Designing a nanobody against a Gemmatimonadota peroxiredoxin

This site on a thioredoxin-dependent peroxiredoxin from Gemmatimonadota poses a problem of mixed chemistry. Its loops and helical turns place methionine and proline among acidic and basic side chains, so a binder must cover nonpolar surface while accommodating charges that are costly to remove from water.

Target sequence: MSEGLLQVGTEAPAWSAETSDGTRASLADFRGKQAVMLMFYPMDDTPGCTKQMCTARDEGTQYAAAGVARFGVNPGGVESHRGFADKYSLDFPLLVDDNSAIAAAYGVLREDGYTGRATYLIDRDGRIAYAAAGAHGADEVLEALHGG

Starting nanobody (VHH): QVQLVESGGGLVQPGGSLRLSCAASGFKFSEYEMNWVRQPPGKGLEWVSDIDEQSTYTTYADSVEGRFTIIRDNDKKMVYLQMTSLKTEDTAVYYCARGEVFLGDDGILEPLEYEGQGTQVTVSS

A model of the two together, with the target as the first chain:
């Protein structure tokens, strides 16, 4: 997985997906407007994934101030994602990654076929500004926008 | 094939300390969160702690928070549980487990894959 992460500076793969709130989002919608953070995670409503998502929720003011839209990414369906988001009051959408297509494009699939935990930041020009295996907090992730 | 081998258990007095170890092999260790779970005598499995792939976040059951510390070493493919201020209710067989744990009102919702026999911790006066 970490060997397969996309390089910083390359163009981020395009995607369009249904979200936990019943709308549809596309990476192209943010071009020229906002940076996009993708938080890949293995399963809805597990202790580790909950900590990752709740931390992103709690850091929301920092992301908003930096012009960053946040998305969780996992192949769970809308009902599972909505339940997870509602249970923990997540204030950002979770993408329904049908057939794990987004995870595959971003090089984050595990050998067992589950979505690996990884953090990407895509800048307003659609280029990868940050890519790392695992969960990462706002201070580390947002530092990548200042290099651009 | 996935293998998880726990060790470091023993008999200890209340208030004492132990450090459990879990040696992992047969999979890309750094791609998986790791957990400790335990089985008290005559009871089902209880989730104890989780650590993510890069040690960014750790989480603990309420009953052990502040007393136990989960640690991982990705280079050595090891997980540890540092236990302090042990109580008699901590008596259990302890297992490390790979991957996600689903929790419900009654603890663990789905079976975990754990590949070892566990390590016995007994806290007794």
């Amino acid at each position: 997985m970490s060997e397969g992460l996309l390089q910083v500076g390359t163009e981020a793969p395009a995607w369009s997906a249904e979200t936990s709130d019943g709308t549809r989002a596309s990476l192209a919608d943010f071009r020229g407007k906002q940076a996009v953070m993708l938080m890949f995670y293995p399963m809805d409503d597990t202790p580790g994934c909950t900590k990752q998502m709740c931390t992103a929720r709690d850091e929301g003011t920092q992301y908003a101030a930096a012009g960053v839209a946040r998305f969780g990414v996992n192949p769970g369906g809308v009902e599972s994602h909505r339940g997870f988001a509602d249970k923990y009051s997540l204030d950002f959408p979770l993408l329904v990654d049908d057939n794990s297509a987004i995870a595959a494009a971003y090089g984050v699939l595990r050998e067992d076929g589950y979505t690996g935990r990884a953090t990407y930041l895509i800048d307003r020009d659609g280029r990868i500004a940050y890519a790392a295996a695992g969960a990462h907090g706002a201070d580390e992730v947002l530092e990548a926008l200042h290099g651009g | 094939q996935v293998q998880l081998v726990e060790s470091g258990g023993g008999l200890v007095q209340p208030g004492g300390s132990l450090r459990l170890s879990c040696a992992a092999s047969g999979f890309k260790f750094s791609e998986y969160e790791m957990n400790w779970v335990r089985q008290p005598p005559g009871k089902g499995l209880e989730w104890v702690s989780d650590i993510d792939e890069q040690s960014t976040y750790t989480t603990y059951a309420d009953s052990v928070e502040g007393r136990f510390t989960i640690i991982r070493d990705n280079d050595k493919k090891m997980v540890y549980l540092q236990m302090t201020s042990l109580k008699t209710e901590d008596t259990a067989v302890y297992y490390c487990a790979r991957g996600e744990v689903f929790l419900g009102d009654d603890g663990i919702l789905e079976p975990l894959e754990y590949e070892g026999q566990g390590t016995q911790v007994t806290v007794s006066s």

All structures and outcomes here are computational estimates, and none has been measured. Numbering runs sequentially along each chain, without an antibody scheme. Every swap is in the binder, and each variant is built on and compared with the reference, the best design so far.

1. What follows from E100->H, F102->A and E110->Y, all in the binder's third antigen-binding loop, CDR3? The result is a predicted loss. E100 forms a salt bridge with target R110 and lies against P42, M43 and T46, whereas histidine keeps only M43 and a hydrogen bond to R110. Alanine gives up most of the phenylalanine's contact with target M43 and T46. Y110 reaches target M43, apparently without making up the difference.

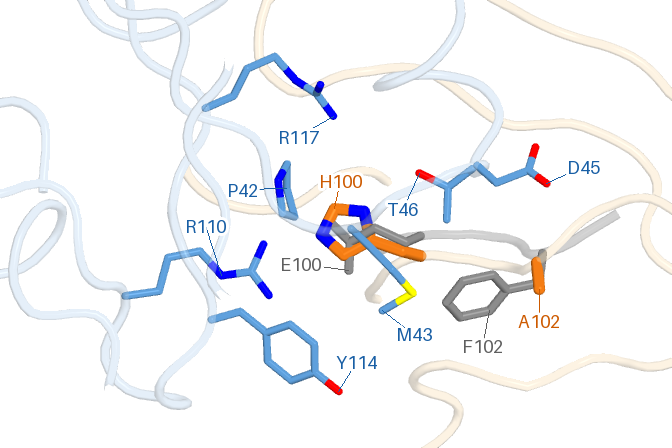
E100->H and F102->A near target M43, T46 and R110, with old side chains gray, new ones orange and target residues blue. Dashes in these pictures mark polar contacts in a single prediction; the text counts only contacts that most of the models share.

2. How does the binder fare with E31->Q, D50->H and E100->W? The modelled interface deteriorates sharply, and the binder cannot be placed reliably. Three acids go at once: E31 contacts target M1 and R110, D50 grazes target G48, and E100 pairs with R110. Removing negative charge around that arginine may contribute, but no swap is isolated.

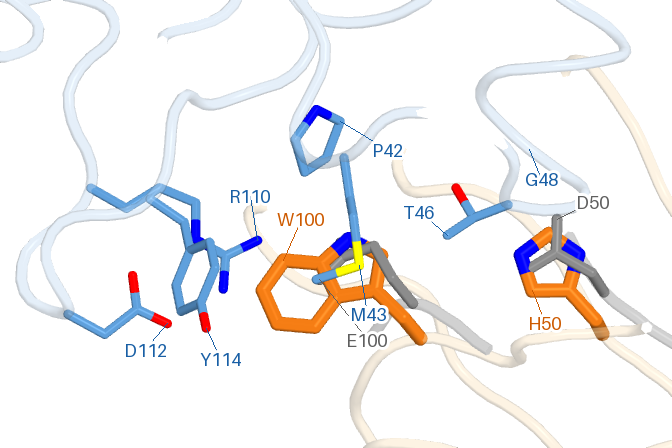
E100->W and D50->H with target M43, T46, G48 and R110.

3. What does E100->V do alone? It is predicted to impair binding. Valine still rests against target P42, M43 and T46 but cannot form the salt bridge with R110, which suggests that the charge matters beyond the packing. Elsewhere, binder E113 comes close to the like-charged target D112.

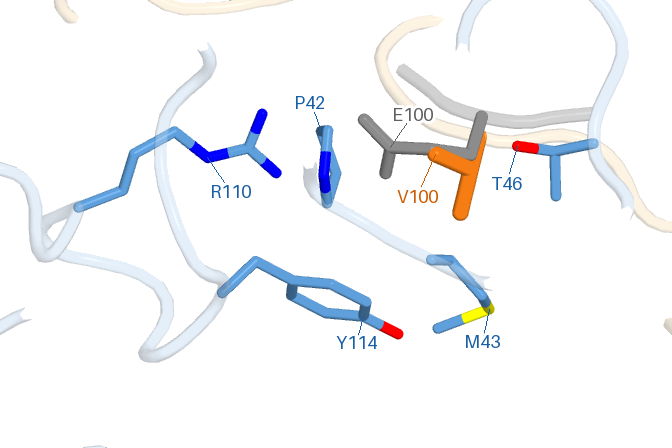
E100->V beside target P42, M43, T46 and R110.

4. Do T59->F and E100->L help or hinder? This variant is far inferior by the score, with no dependable bound arrangement. Leucine removes the charge that pairs with target R110, while phenylalanine adds bulk where threonine meets target K51. Either the ring or leucine's shape could explain why the loss exceeds that with valine.

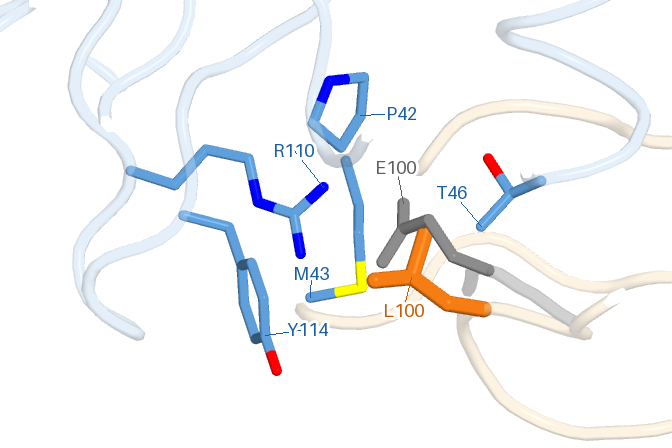
E100->L among target P42, M43, T46 and R110.

5. What happens with E53->Y and V101->D? Together they are predicted to destabilize the complex greatly, leaving its geometry uncertain. Tyrosine cannot reproduce the salt bridge from E53, in CDR2, to target R117. Aspartate puts a charge where valine lightly brushes target T46 and P47, neither of which offers a countercharge. Both changes could be costly.

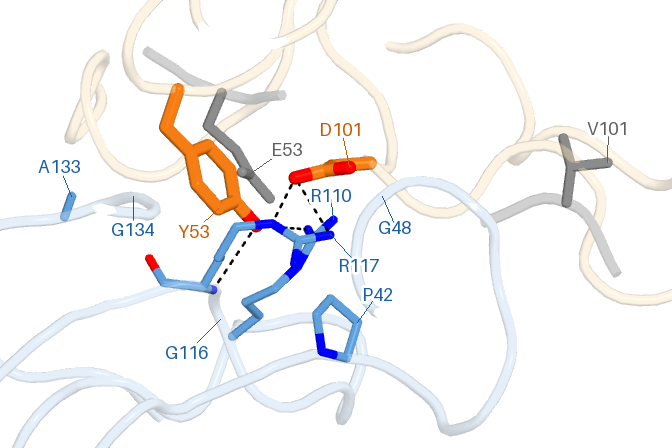
E53->Y and V101->D with target P42, G48, R110 and R117.

6. How much difference does V101->L make? It brings a large predicted loss, and no trustworthy placement emerges. Valine's marginal contact with target T46 and P47 does not explain so large an effect. Its compact, beta-branched side chain may instead help set the shape of CDR3.

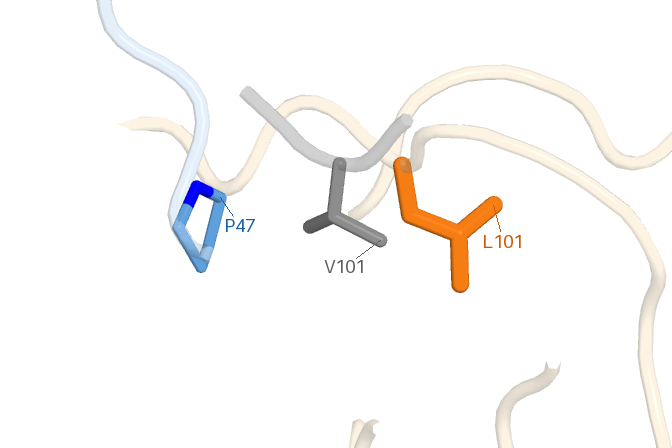
V101->L next to target P47.

7. What is the effect of E31->R, Y32->R and L103->R? The trio is predicted to impair binding severely, and the bound position is unresolved. In the reference, binder E31 and Y32 both lie against target R110, so arginines there could be repelled. The third swap puts a charge in place of a nonpolar contact with target P47.

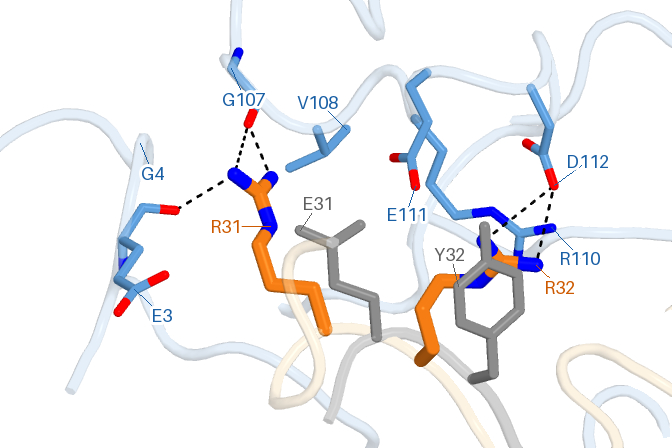
E31->R and Y32->R near target R110, E111 and D112.

8. Where does E100->Y leave the design? It is far inferior by the score and has no credible docking arrangement. Tyrosine can form hydrogen bonds, but it lacks the charge that glutamate offers target R110. Its ring may also fit poorly against target P42, M43 and T46.

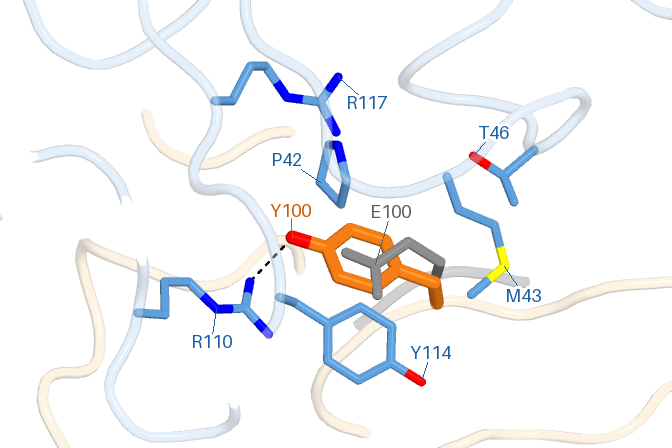
E100->Y with target P42, M43, T46 and R110.

9. What comes of pairing F102->G with P111->L? The modelled interface deteriorates. Glycine only skims target D45 and T46, where phenylalanine covers M43 and T46. L111 picks up target M43, but binder T56 loses its hydrogen bond and packing with target A135. Adding glycine and removing proline could both loosen CDR3.

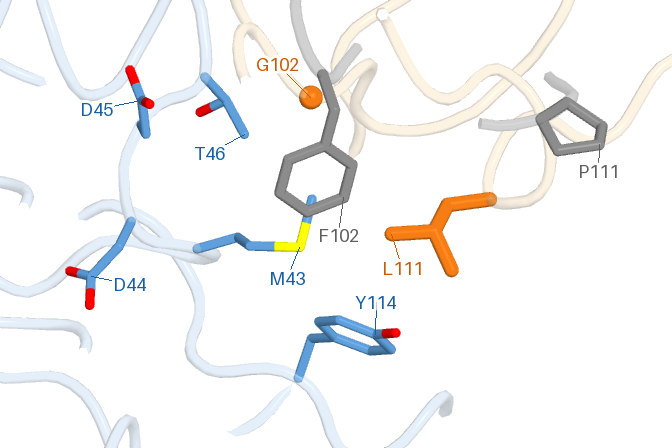
F102->G and P111->L near target M43, D45 and T46.

10. How does F102->L compare? It is a predicted gain and becomes the reference. Leucine makes only light contact with target D44, D45 and T46, replacing firmer contact with M43 and T46, so the contacts do not explain the improvement. A medium-sized aliphatic side chain may simply be easier to accommodate beside this loop.

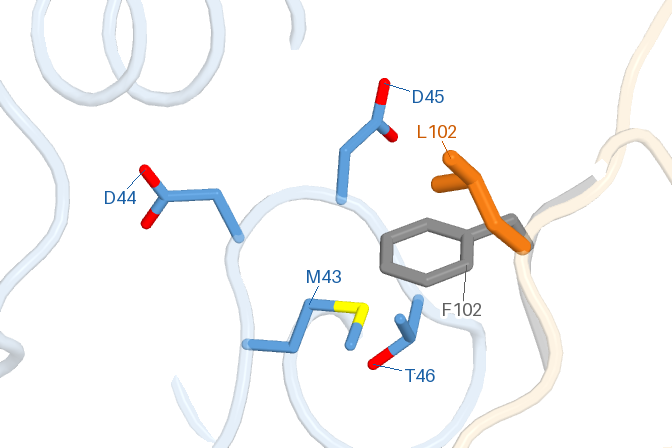
F102->L beside target M43, D44, D45 and T46.

11. What does D105->S change? The score is essentially unchanged, and the swap is not carried forward. Neither aspartate nor serine makes a lasting contact with the target, consistent with a CDR3 position that contributes little to the interface.

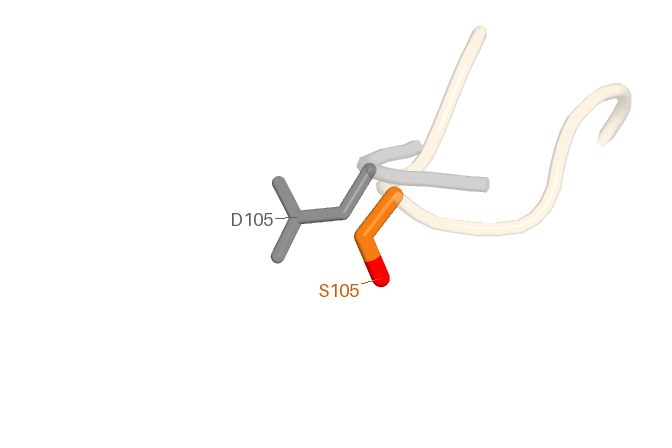
D105->S, with no target residue near enough to draw.

12. What follows when V101->Y, L102->S and L103->D come together? They are predicted to destabilize the complex severely, and no reliable binding mode remains. Three aliphatic residues along target D44 to P47 give way to more polar ones. Aspartate seems a poor substitute for leucine against that proline, although the swap at binder position 101 could be enough by itself.

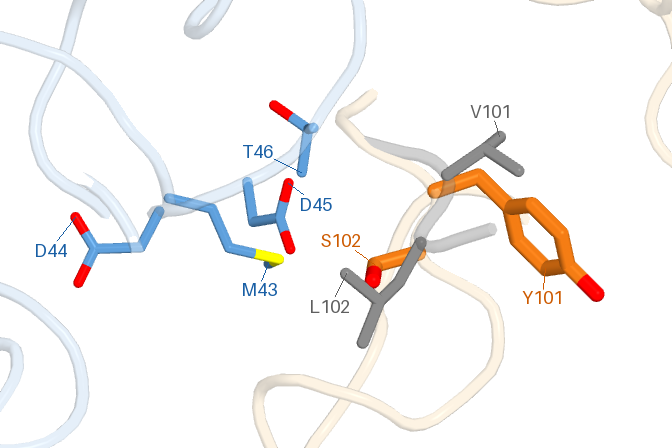
V101->Y and L102->S with target M43, D44, D45 and T46.

13. How does the design respond to Y32->N in CDR1? The predicted loss is large, and the binder's placement becomes uncertain. Tyrosine lies against target R110 and D112, and an aromatic ring is a good partner for arginine's flat charged group. Asparagine is polar too, but probably cannot supply that broad surface.

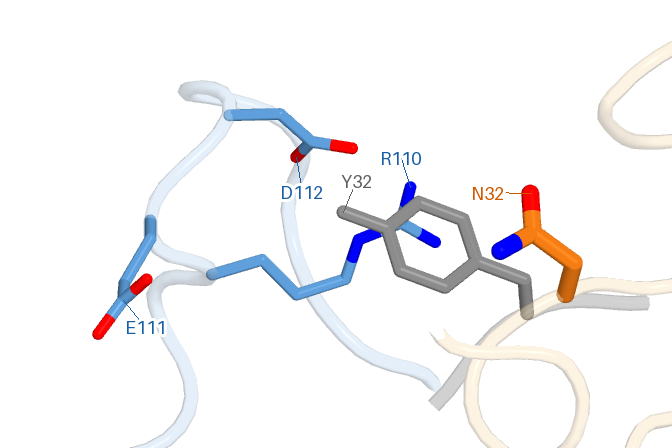
Y32->N near target R110, E111 and D112.

14. What do V101->F and I108->H produce? The variant is far inferior by the score. Like valine, phenylalanine only brushes target T46 and P47, and binder position 108 has no persistent contact before or after. Binder L102 even gains contact with target M43. The contacts leave the loss unexplained, though it echoes the other replacements of V101.

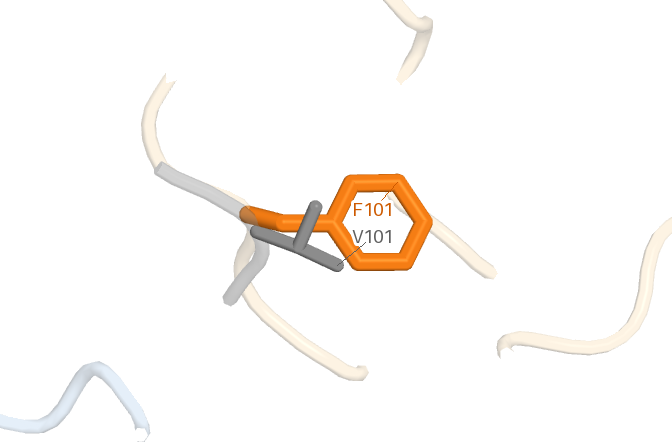
V101->F, with no target residue close enough to show.

15. What does Y32->R do on its own? The modelled interface deteriorates greatly. Arginine forms a salt bridge with target D112, but it also sits against the positively charged target R110. Repulsion and the loss of the ring plausibly outweigh the new pairing, so a salt bridge has to be judged together with its neighbours.

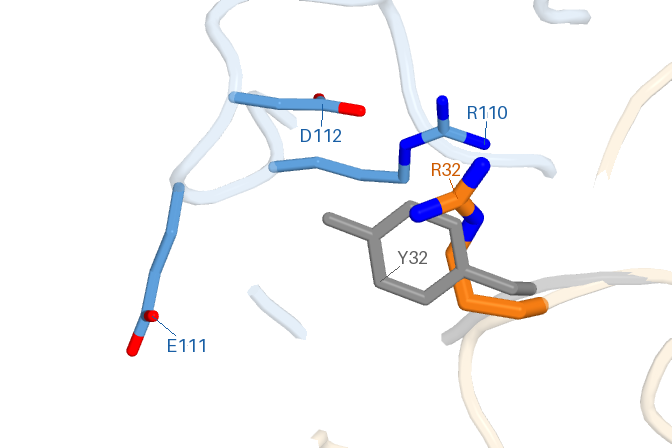
Y32->R beside target R110, E111 and D112.

16. How do S30->D and E33->D fare? They are predicted to stabilize the complex, and both enter the reference. D33 keeps the salt bridge with target R117 using a shorter side chain, which may lose less freedom on binding. D30 makes no stable target contact, while binder Q54 gains a hydrogen bond to the backbone of target A133. Neither swap can be credited separately.

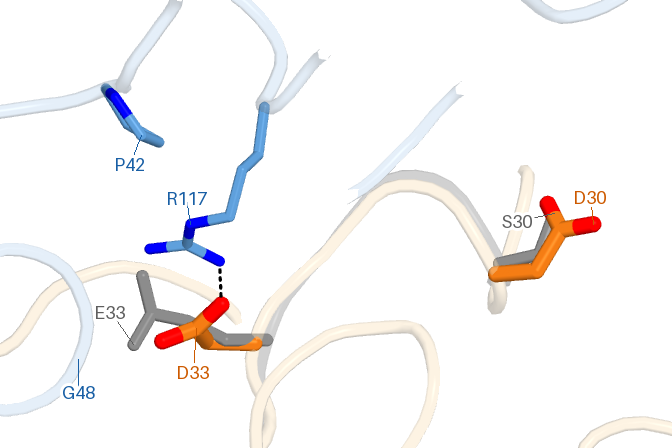
E33->D and S30->D with target P42, G48 and R117.

17. What results from Q54->L, T58->K and E110->M? The variant is superior by the score, and all three swaps are kept. Leucine exchanges the hydrogen bond to target A133 for glancing contact with A133, G134 and H136. Binder positions 58 and 110 have no sustained target contact before or after. Binder R98 regains a salt bridge with target D112 that is present in the starting design, so the benefit may be indirect.

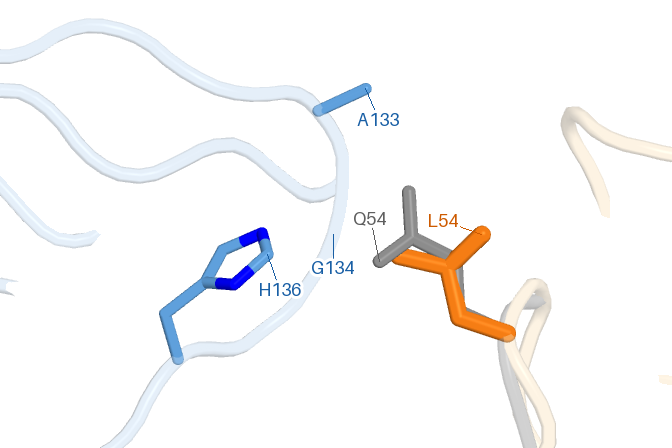
Q54->L near target A133, G134 and H136.

18. What is the outcome of E31->Y, Y32->D and L54->F? They are predicted to impair binding greatly, with no convincing model of the complex. The swaps remove an acid beside target R110, replace a ring with an acid near target D112, and add bulk by target A133, G134 and H136. The single swaps at binder position 32 suggest that losing its tyrosine could suffice.

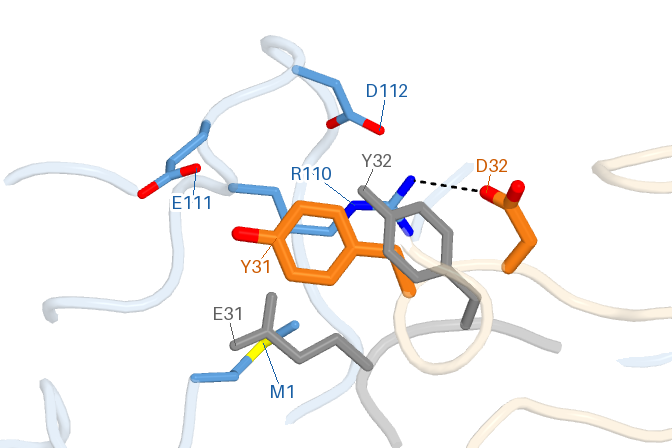
E31->Y and Y32->D with target M1, R110, E111 and D112.

The best design is variant 17, which carries S30->D, E33->D, Q54->L, T58->K, F102->L and E110->M. It is far superior to the start by the score, and its interface is predicted with confidence.

Final sequence: QVQLVESGGGLVQPGGSLRLSCAASGFKFDEYDMNWVRQPPGKGLEWVSDIDELSTYKTYADSVEGRFTIIRDNDKKMVYLQMTSLKTEDTAVYYCARGEVLLGDDGILMPLEYEGQGTQVTVSS

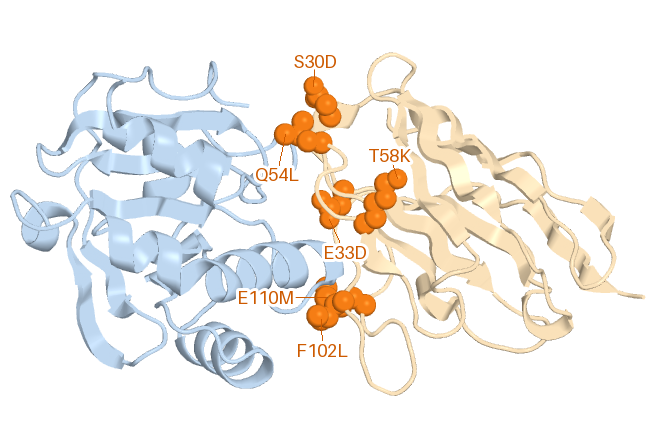
The whole final complex, with the target pale blue, the binder pale orange and side chains that differ from the start as orange spheres.

The predictions favor a binder that answers this target's charges locally. Acids at binder positions 33 and 53 pair with target R117, and glutamate at 100 pairs with target R110 while covering P42, M43 and T46. Basic K28 and R98 on the binder meet target E111 and D112, respectively, although neither is tested by a swap. Binder position 32 favors tyrosine against the opposite charges of target R110 and D112.

Around these pairs, the modelled interface relies on packing: binder W47 and L103 against target P47, binder Y57 against target K51, Q52, T55 and A135, and binder T59 against target K51. In CDR3, the predictions prefer valine at 101 and leucine at 102. They argue against removing the acid at 100, enlarging 101, giving up the ring at 32 or placing a positive charge against target R110.